Side-chain replacements in a minibinder against a bacterial surface antigen domain

The target is a surface antigen domain-containing protein from Pseudomonadota, or possibly one domain of it. The site considered here combines helices, strands and nearby loops.

Target sequence: MPRRPFPSRRLALALAGAALLAATTPSFAYFRNVLASTIIGSMSETEVRSFTKAIGSALANTADNTPAQWTWPAKGRQPAIEATITPLESKTDAGQSCRRLQSELTRGSSKEQWTAWLCKQPSGEWKLRRLTQ

The starting binder is a helical miniprotein of 87 residues: SAKEALDRAIEAIEKYLDRDEDDEDSEELEERAARALAEFVLEGERRRDREAVQEFLEFFFAFLGKRFRRVMKRALRYYDEALRRLQ

The predicted pose of the binder on its target:
């Protein structure tokens, strides 16, 4: 994997938190706890559509190392979701334009960070790509 | 390996998500995706393969839609059943 997005300290803490929660049951699932505790995993369909649109805009329009902001306003008793979306790196891979994107999210007291590579497809859409080592 | 199970899970999930919800194959594809994902989760945890788990988390756009969340929920049920059998 080239330049694997390293889990952020927050992602590593979430995985460690899942492991800590499983300390009383050694076979407890890291994966299950990470997803259940994430802001991304808790988003509604409408929130996801808005966030995904912001991701696409950042990929198309935002320079490397320049943060773009996205906010989903608080509604009723749901806290606002805020994201700082930052393209970190751009390169061409197999003829495709690819960008490594960091998203830093907060919701209430929860914080998390995700980093992934996305590449522009011939259709114009951006898809996650697992870049080979 | 966990990475081979990840490849199979992603392929099955993408195939399911590429079909319309009303497609007659949709239930079968959802089932296949859920079972492949459960196998990946079991293999990744058995092997403690953090790199494979990180690769899956980087696939987060596929995981945001309502249809994928149904696959996840079903996969977690299969995972829980598998854990009970191992006790």
């Amino acid at each position: 994997m080239p330049r694997r997005p390293f889990p952020s300290r927050r992602l590593a803490l979430a995985l460690a938190g899942a492991a800590l929660l499983a300390a009383t049951t050694p076979s407890f699932a890291y994966f299950r706890n990470v997803l259940a505790s994430t802001i991304i995993g808790s988003m509604s369909e409408t929130e996801v559509r808005s966030f995904t649109k912001a991701i696409g805009s950042a990929l198309a329009n935002t320079a490397d190392n320049t943060p773009a902001q996205w906010t989903w306003p608080a509604k009723g008793r749901q806290p606002a979701i805020e994201a700082t979306i930052t393209p970190l790196e751009s390169k061409t891979d197999a003829g495709q334009s690819c960008r490594r994107l960091q998203s830093e999210l907060t919701r209430g007291s929860s914080k998390e960070q995700w980093t992934a590579w996305l590449c522009k497809q011939p259709s114009g859409e951006w898809k996650l790509r697992r870049l080979t080592q | 390996s966990a990475k081979e199970a990840l490849d199979r899970a992603i392929e099955a999930i993408e195939k399911y998500l590429d079909r319309d919800e009303d497609d007659e194959d949709s239930e079968e594809l959802e089932e296949r995706a859920a079972r492949a994902l459960a196998e990946f989760v079991l293999e990744g945890e058995r092997r403690r393969d953090r790199e494979a788990v990180q690769e899956f988390l980087e696939f987060f756009f596929a995981f945001l839609g309502k249809r994928f969340r149904r696959v996840m929920k079903r996969a977690l049920r299969y995972y829980d059943e598998a854990l009970r059998r191992l006790q």

All structures and binding effects here are computed estimates, untested by experiment. Each design is built on and compared with the reference, the best design so far, and its replacements carry forward only if it improves on that reference.

The first design makes Arg48→Ile + Lys66→Leu, in a binder loop and helix 4. The starting binder has no reliable placement on the target, so its residues have no assignable contacts. The predicted outcome is a loss, and the placement stays uncertain.

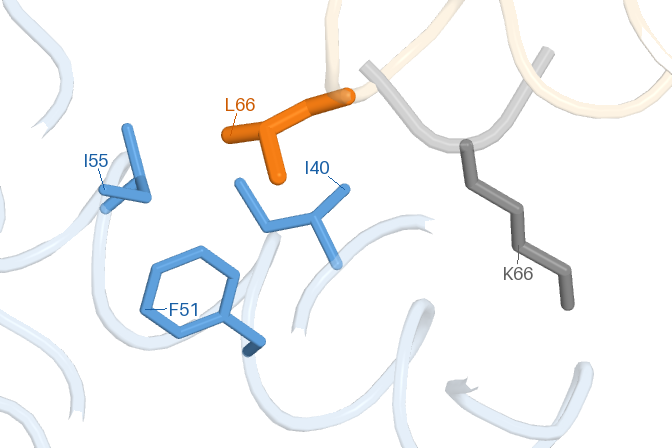
Lys66→Leu near target Ile40, Phe51 and Ile55, with the reference overlaid on the new pose, the old side chain gray, the new one orange and target residues blue. In every panel, a dashed line is a polar contact in that particular model; the description keeps to bonds found in a majority of the models.

Ile10→Gln + Leu37→Ser alters helices 1 and 2. Modeling places it below the reference, again without a dependable pose. Making two hydrophobic residues polar may weaken the binder's own core.

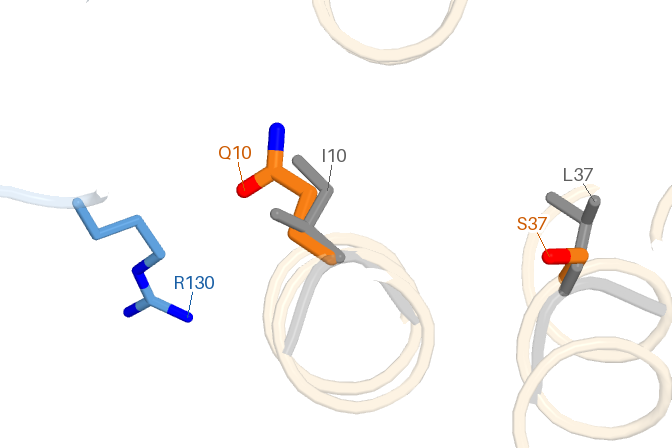
Ile10→Gln + Leu37→Ser and target Arg130, with the reference overlaid on the new pose.

With Glu45→Asn, which removes a charge from helix 2, the binder is expected to bind less tightly. No trustworthy contacts are available to explain why.

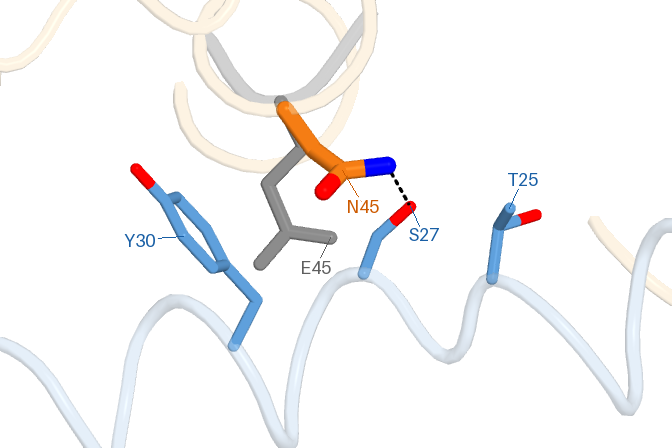
Glu45→Asn and target Thr25, Ser27 and Tyr30, with the reference overlaid on the new pose.

Leu64→Phe + Tyr79→Phe enlarges a loop residue and removes a hydroxyl from helix 4. The pair is predicted to destabilize binding, for reasons the unresolved pose leaves open.

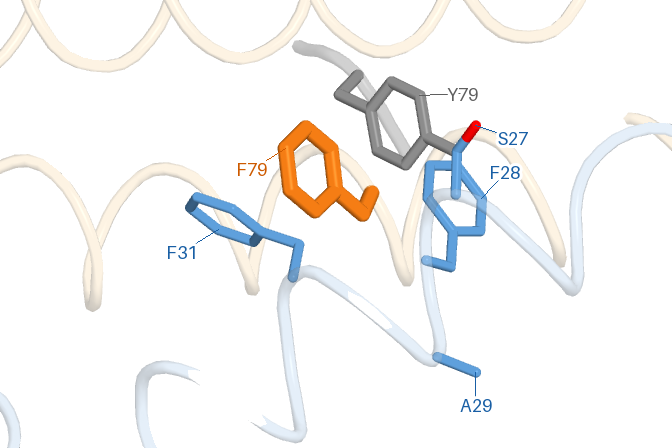
Tyr79→Phe near target Ser27, Phe28, Ala29 and Phe31.

Ile10→Gln + Phe61→Ser puts polar residues into helices 1 and 3. Versus the reference, it is modeled to bind worse. Lost hydrophobic packing is plausible, though the complex remains undefined.

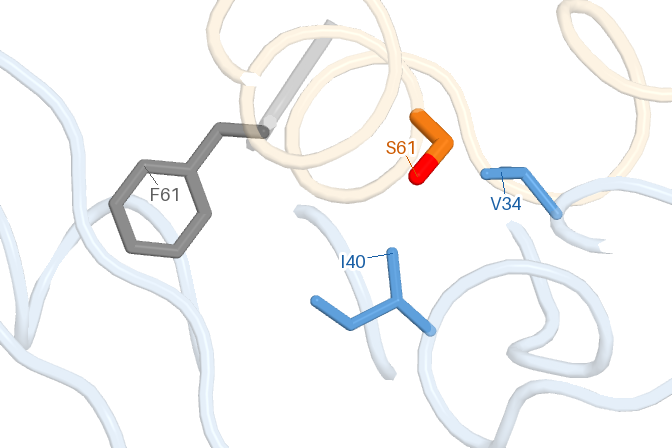
Phe61→Ser and target Val34 and Ile40, with the reference overlaid on the new pose.

Glu45→Phe + Lys66→Arg trades an acid for a ring and one base for another. The computed outcome is a loss, which cannot be assigned to either replacement.

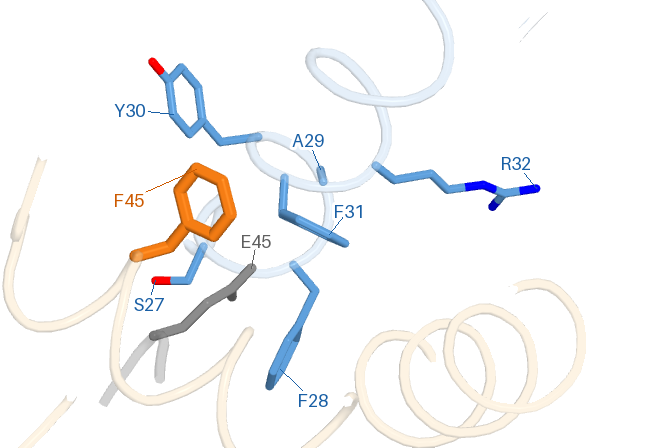
Glu45→Phe beside target residues Ser27 through Arg32.

Glu55→Leu + Leu83→Ser changes helices 3 and 4. The prediction puts it below the reference, with no reliable pose to interpret, so the starting sequence still stands.

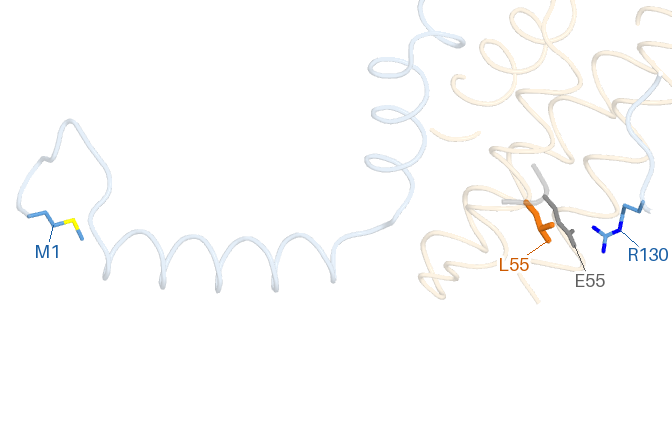
Glu55→Leu with target Met1 and Arg130.

With Phe63→Met + Gly65→Ser, in helix 3 and the following loop, the binder is expected to bind far more tightly. This becomes the reference, and it has a credible pose. Neither new residue touches the target steadily, so the pair may act indirectly, perhaps by reshaping the turn into helix 4.

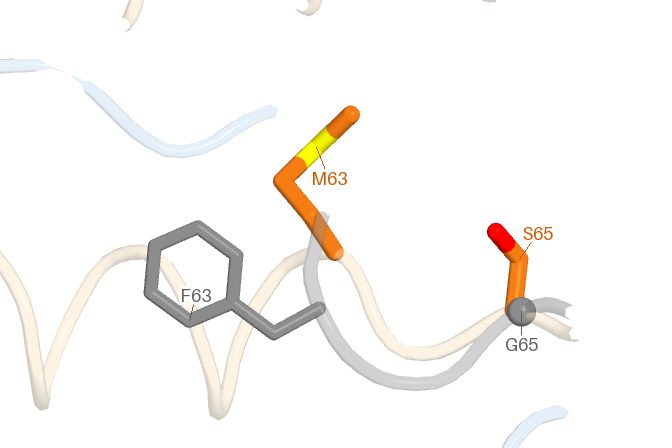
Phe63→Met + Gly65→Ser, with the earlier binder overlaid on the new pose and no target residue close enough to draw.

In Asp7→Arg + Glu58→Phe, the original aspartate forms a salt bridge with target Arg130, while the glutamate grazes target Thr115, Ala116 and Leu128. The pair is predicted to destabilize binding severely, and the pose becomes uncertain. Repulsion from Arg130, crowding by the ring, or both could be responsible.

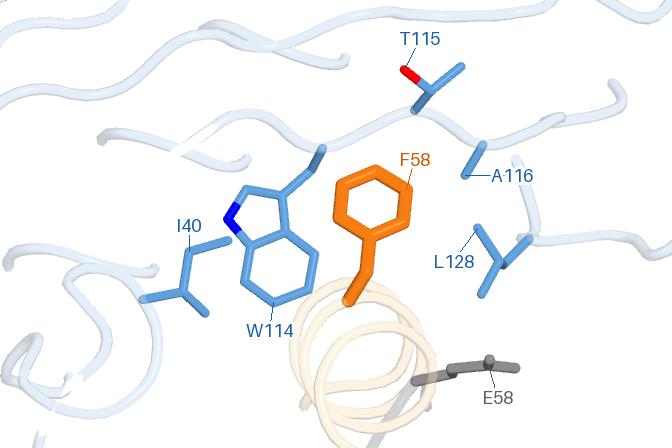
Glu58→Phe near target Ile40, Trp114, Thr115, Ala116 and Leu128.

Phe59→Gly removes a ring that rests against target Leu128. The design is modeled to bind far worse and loses its defined placement. Glycine probably costs both hydrophobic contact and helix stability.

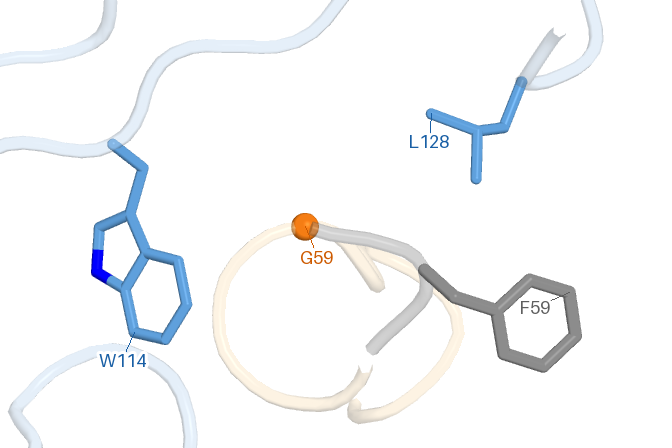
Phe59→Gly and target Trp114 and Leu128, with the variant overlaid on the reference pose.

Phe61→Ile changes a residue nestled among target Ile40, Ile55, Ser103, Trp114 and Ala116. The predicted outcome is a large loss, with no reliable pose. Isoleucine likely cannot fill this mostly hydrophobic pocket as the ring does, a reading consistent with the earlier design containing serine here.

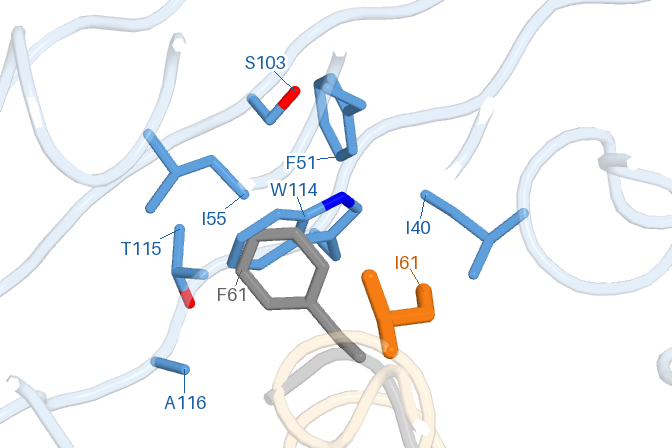
Phe61→Ile among target Ile40, Phe51, Ile55, Ser103, Trp114 and Ala116.

In Lys3→Thr + Glu55→Arg, the lysine has no steady target partner and the glutamate forms a salt bridge with target Arg130. Modeling places the design below the reference. The new arginine only brushes Arg130, and the pose shifts: binder Glu45 and Tyr79 gain hydrogen bonds to the target backbone, while some packing against target Phe31 and Trp114 disappears. The charge reversal is the likelier cause, although it is not isolated.

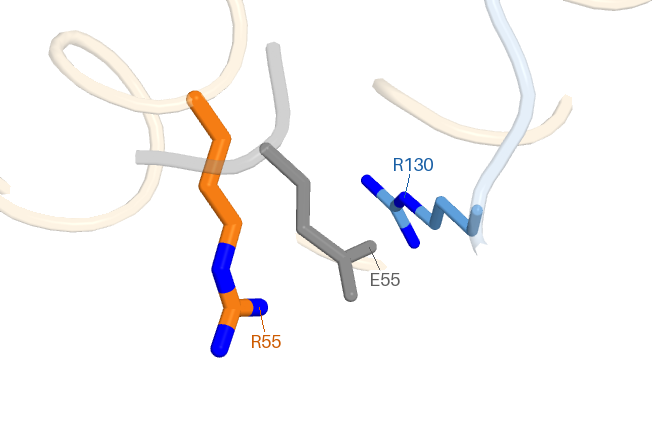
Glu55→Arg beside target Arg130.

Lys66→Val replaces a side chain lying against target Glu45. The binder is expected to bind far more tightly, and this design becomes the reference. Valine contacts target Glu45, Val48 and Arg49, and binder Ala62 and Met63 reach target Leu118 and Lys127, respectively, although binder Arg69 loses a hydrogen bond to the backbone of target Ile40. A compact, uncharged residue may sit more snugly against this target helix. The earlier leucine and arginine came with other replacements on a different reference, so they are not clean comparisons.

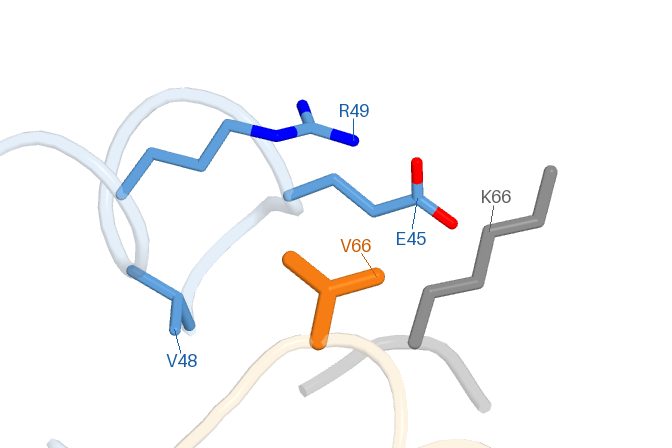
Lys66→Val against target Glu45, Val48 and Arg49.

Glu58→Leu changes the acid that lightly touches target Thr115, Ala116 and Leu128. It is predicted to be strongly destabilizing for binding, and the placement becomes unreliable. Such slight contacts do not explain the effect, but both hydrophobic residues tried here accompany large losses, suggesting that charge or polarity matters.

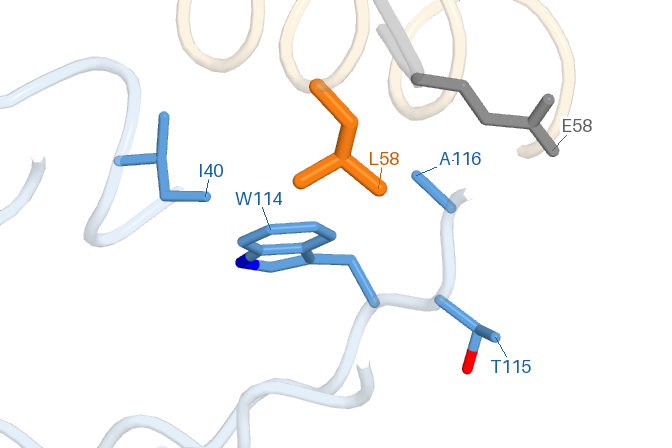
Glu58→Leu near target Ile40, Trp114, Thr115 and Ala116.

Val41→Met + Glu45→Asp alters helix 2, where the valine contacts target Tyr30 and Phe31 and the glutamate contacts target Phe28. The design is modeled to bind better and becomes the reference. Met41 lies against Phe31, while Asp45 meets target Ala29 and Tyr30 and hydrogen-bonds to the backbone of Tyr30 and Phe31. Binder Phe40 and Val53 gain packing as Leu37 and Phe60 lose some. A short carboxylate may suit those backbone amides better than the neutral residues tried earlier, but the two replacements share the credit.

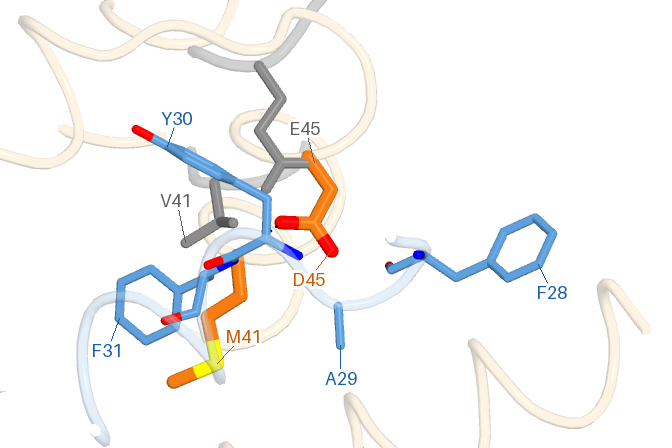
Val41→Met + Glu45→Asp beside target Phe28, Ala29, Tyr30 and Phe31.

Gly44→Ala adds a methyl group where the binder skims target Tyr30. The computed outcome is a large loss. The local contact stays slight, but binder Asp18 and Met63 lose target Lys127, and binder Phe61 loses target Ile55. The methyl may disturb how the helices sit together.

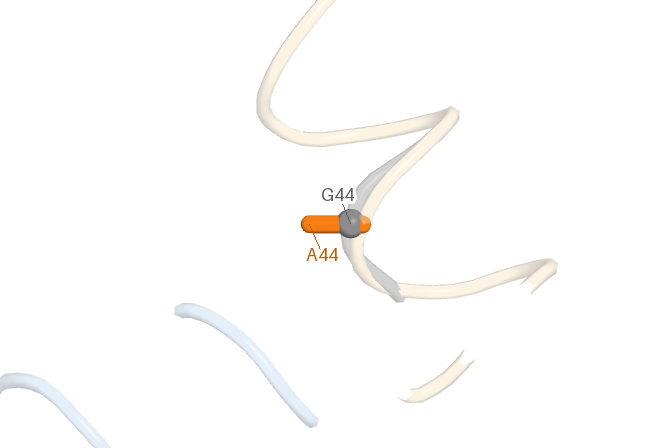
Gly44→Ala, with the reference overlaid on the new pose and no target residue close enough to draw.

Phe40→Lys replaces a ring packed against target Phe31. The prediction puts it far below the reference. Lysine finds no steady target partner, and binder Met63 and Arg69 lose packing. Binder Arg70 gains a salt bridge with target Glu45 but approaches the like-charged target Arg49. Losing the aromatic contact probably unsettles the wider interface.

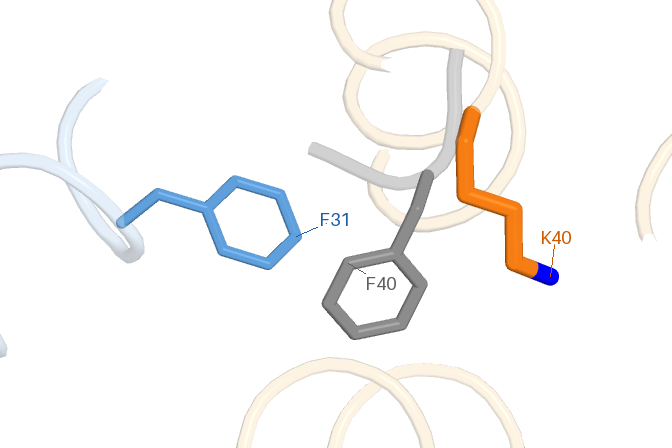
Phe40→Lys beside target Phe31.

The best design overall carries Val41→Met + Glu45→Asp + Phe63→Met + Gly65→Ser + Lys66→Val. It has a confidently modeled interface and is predicted to bind far better than the start.

Its sequence: SAKEALDRAIEAIEKYLDRDEDDEDSEELEERAARALAEFMLEGDRRRDREAVQEFLEFFFAMLSVRFRRVMKRALRYYDEALRRLQ

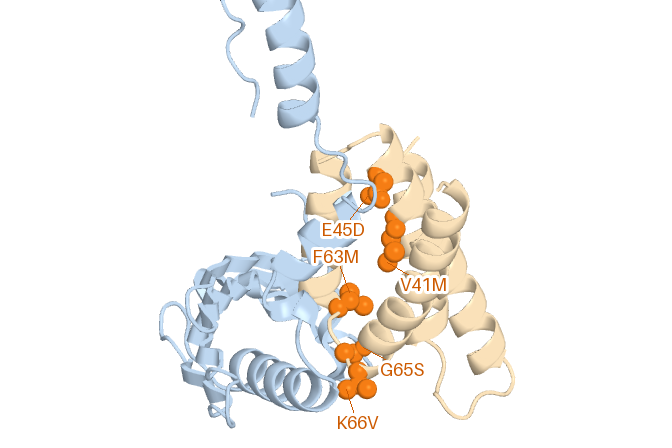
The final complex, with the target pale blue, the binder pale orange and side chains that differ from the start as orange spheres.

Against this target, the predictions favor hydrophobic coverage of two regions. Binder Phe40, Met41, Val53, Phe56 and Met72 gather around target Phe31. At the target's strands and adjoining helix, binder Phe61 fills the pocket lined by Phe51, Ile55 and Trp114, while binder Phe59, Ala62 and Met63 cover target Leu128. Single replacements support keeping aromatic rings at binder positions 40, 59 and 61, glycine at 44 and a compact valine at 66.

Around this packing, the favored design uses acids: binder Asp45 at the backbone of target Tyr30 and Phe31, and binder Glu55, Asp18 and Asp80 opposite target Arg130, Lys127 and Arg32, respectively. Asp18 and Asp80 are supported by modeled contacts alone. The predictions argue against shrinking or charging the aromatic anchors, making binder Glu58 hydrophobic and, on the evidence of paired replacements, turning acids near target Arg130 into arginines.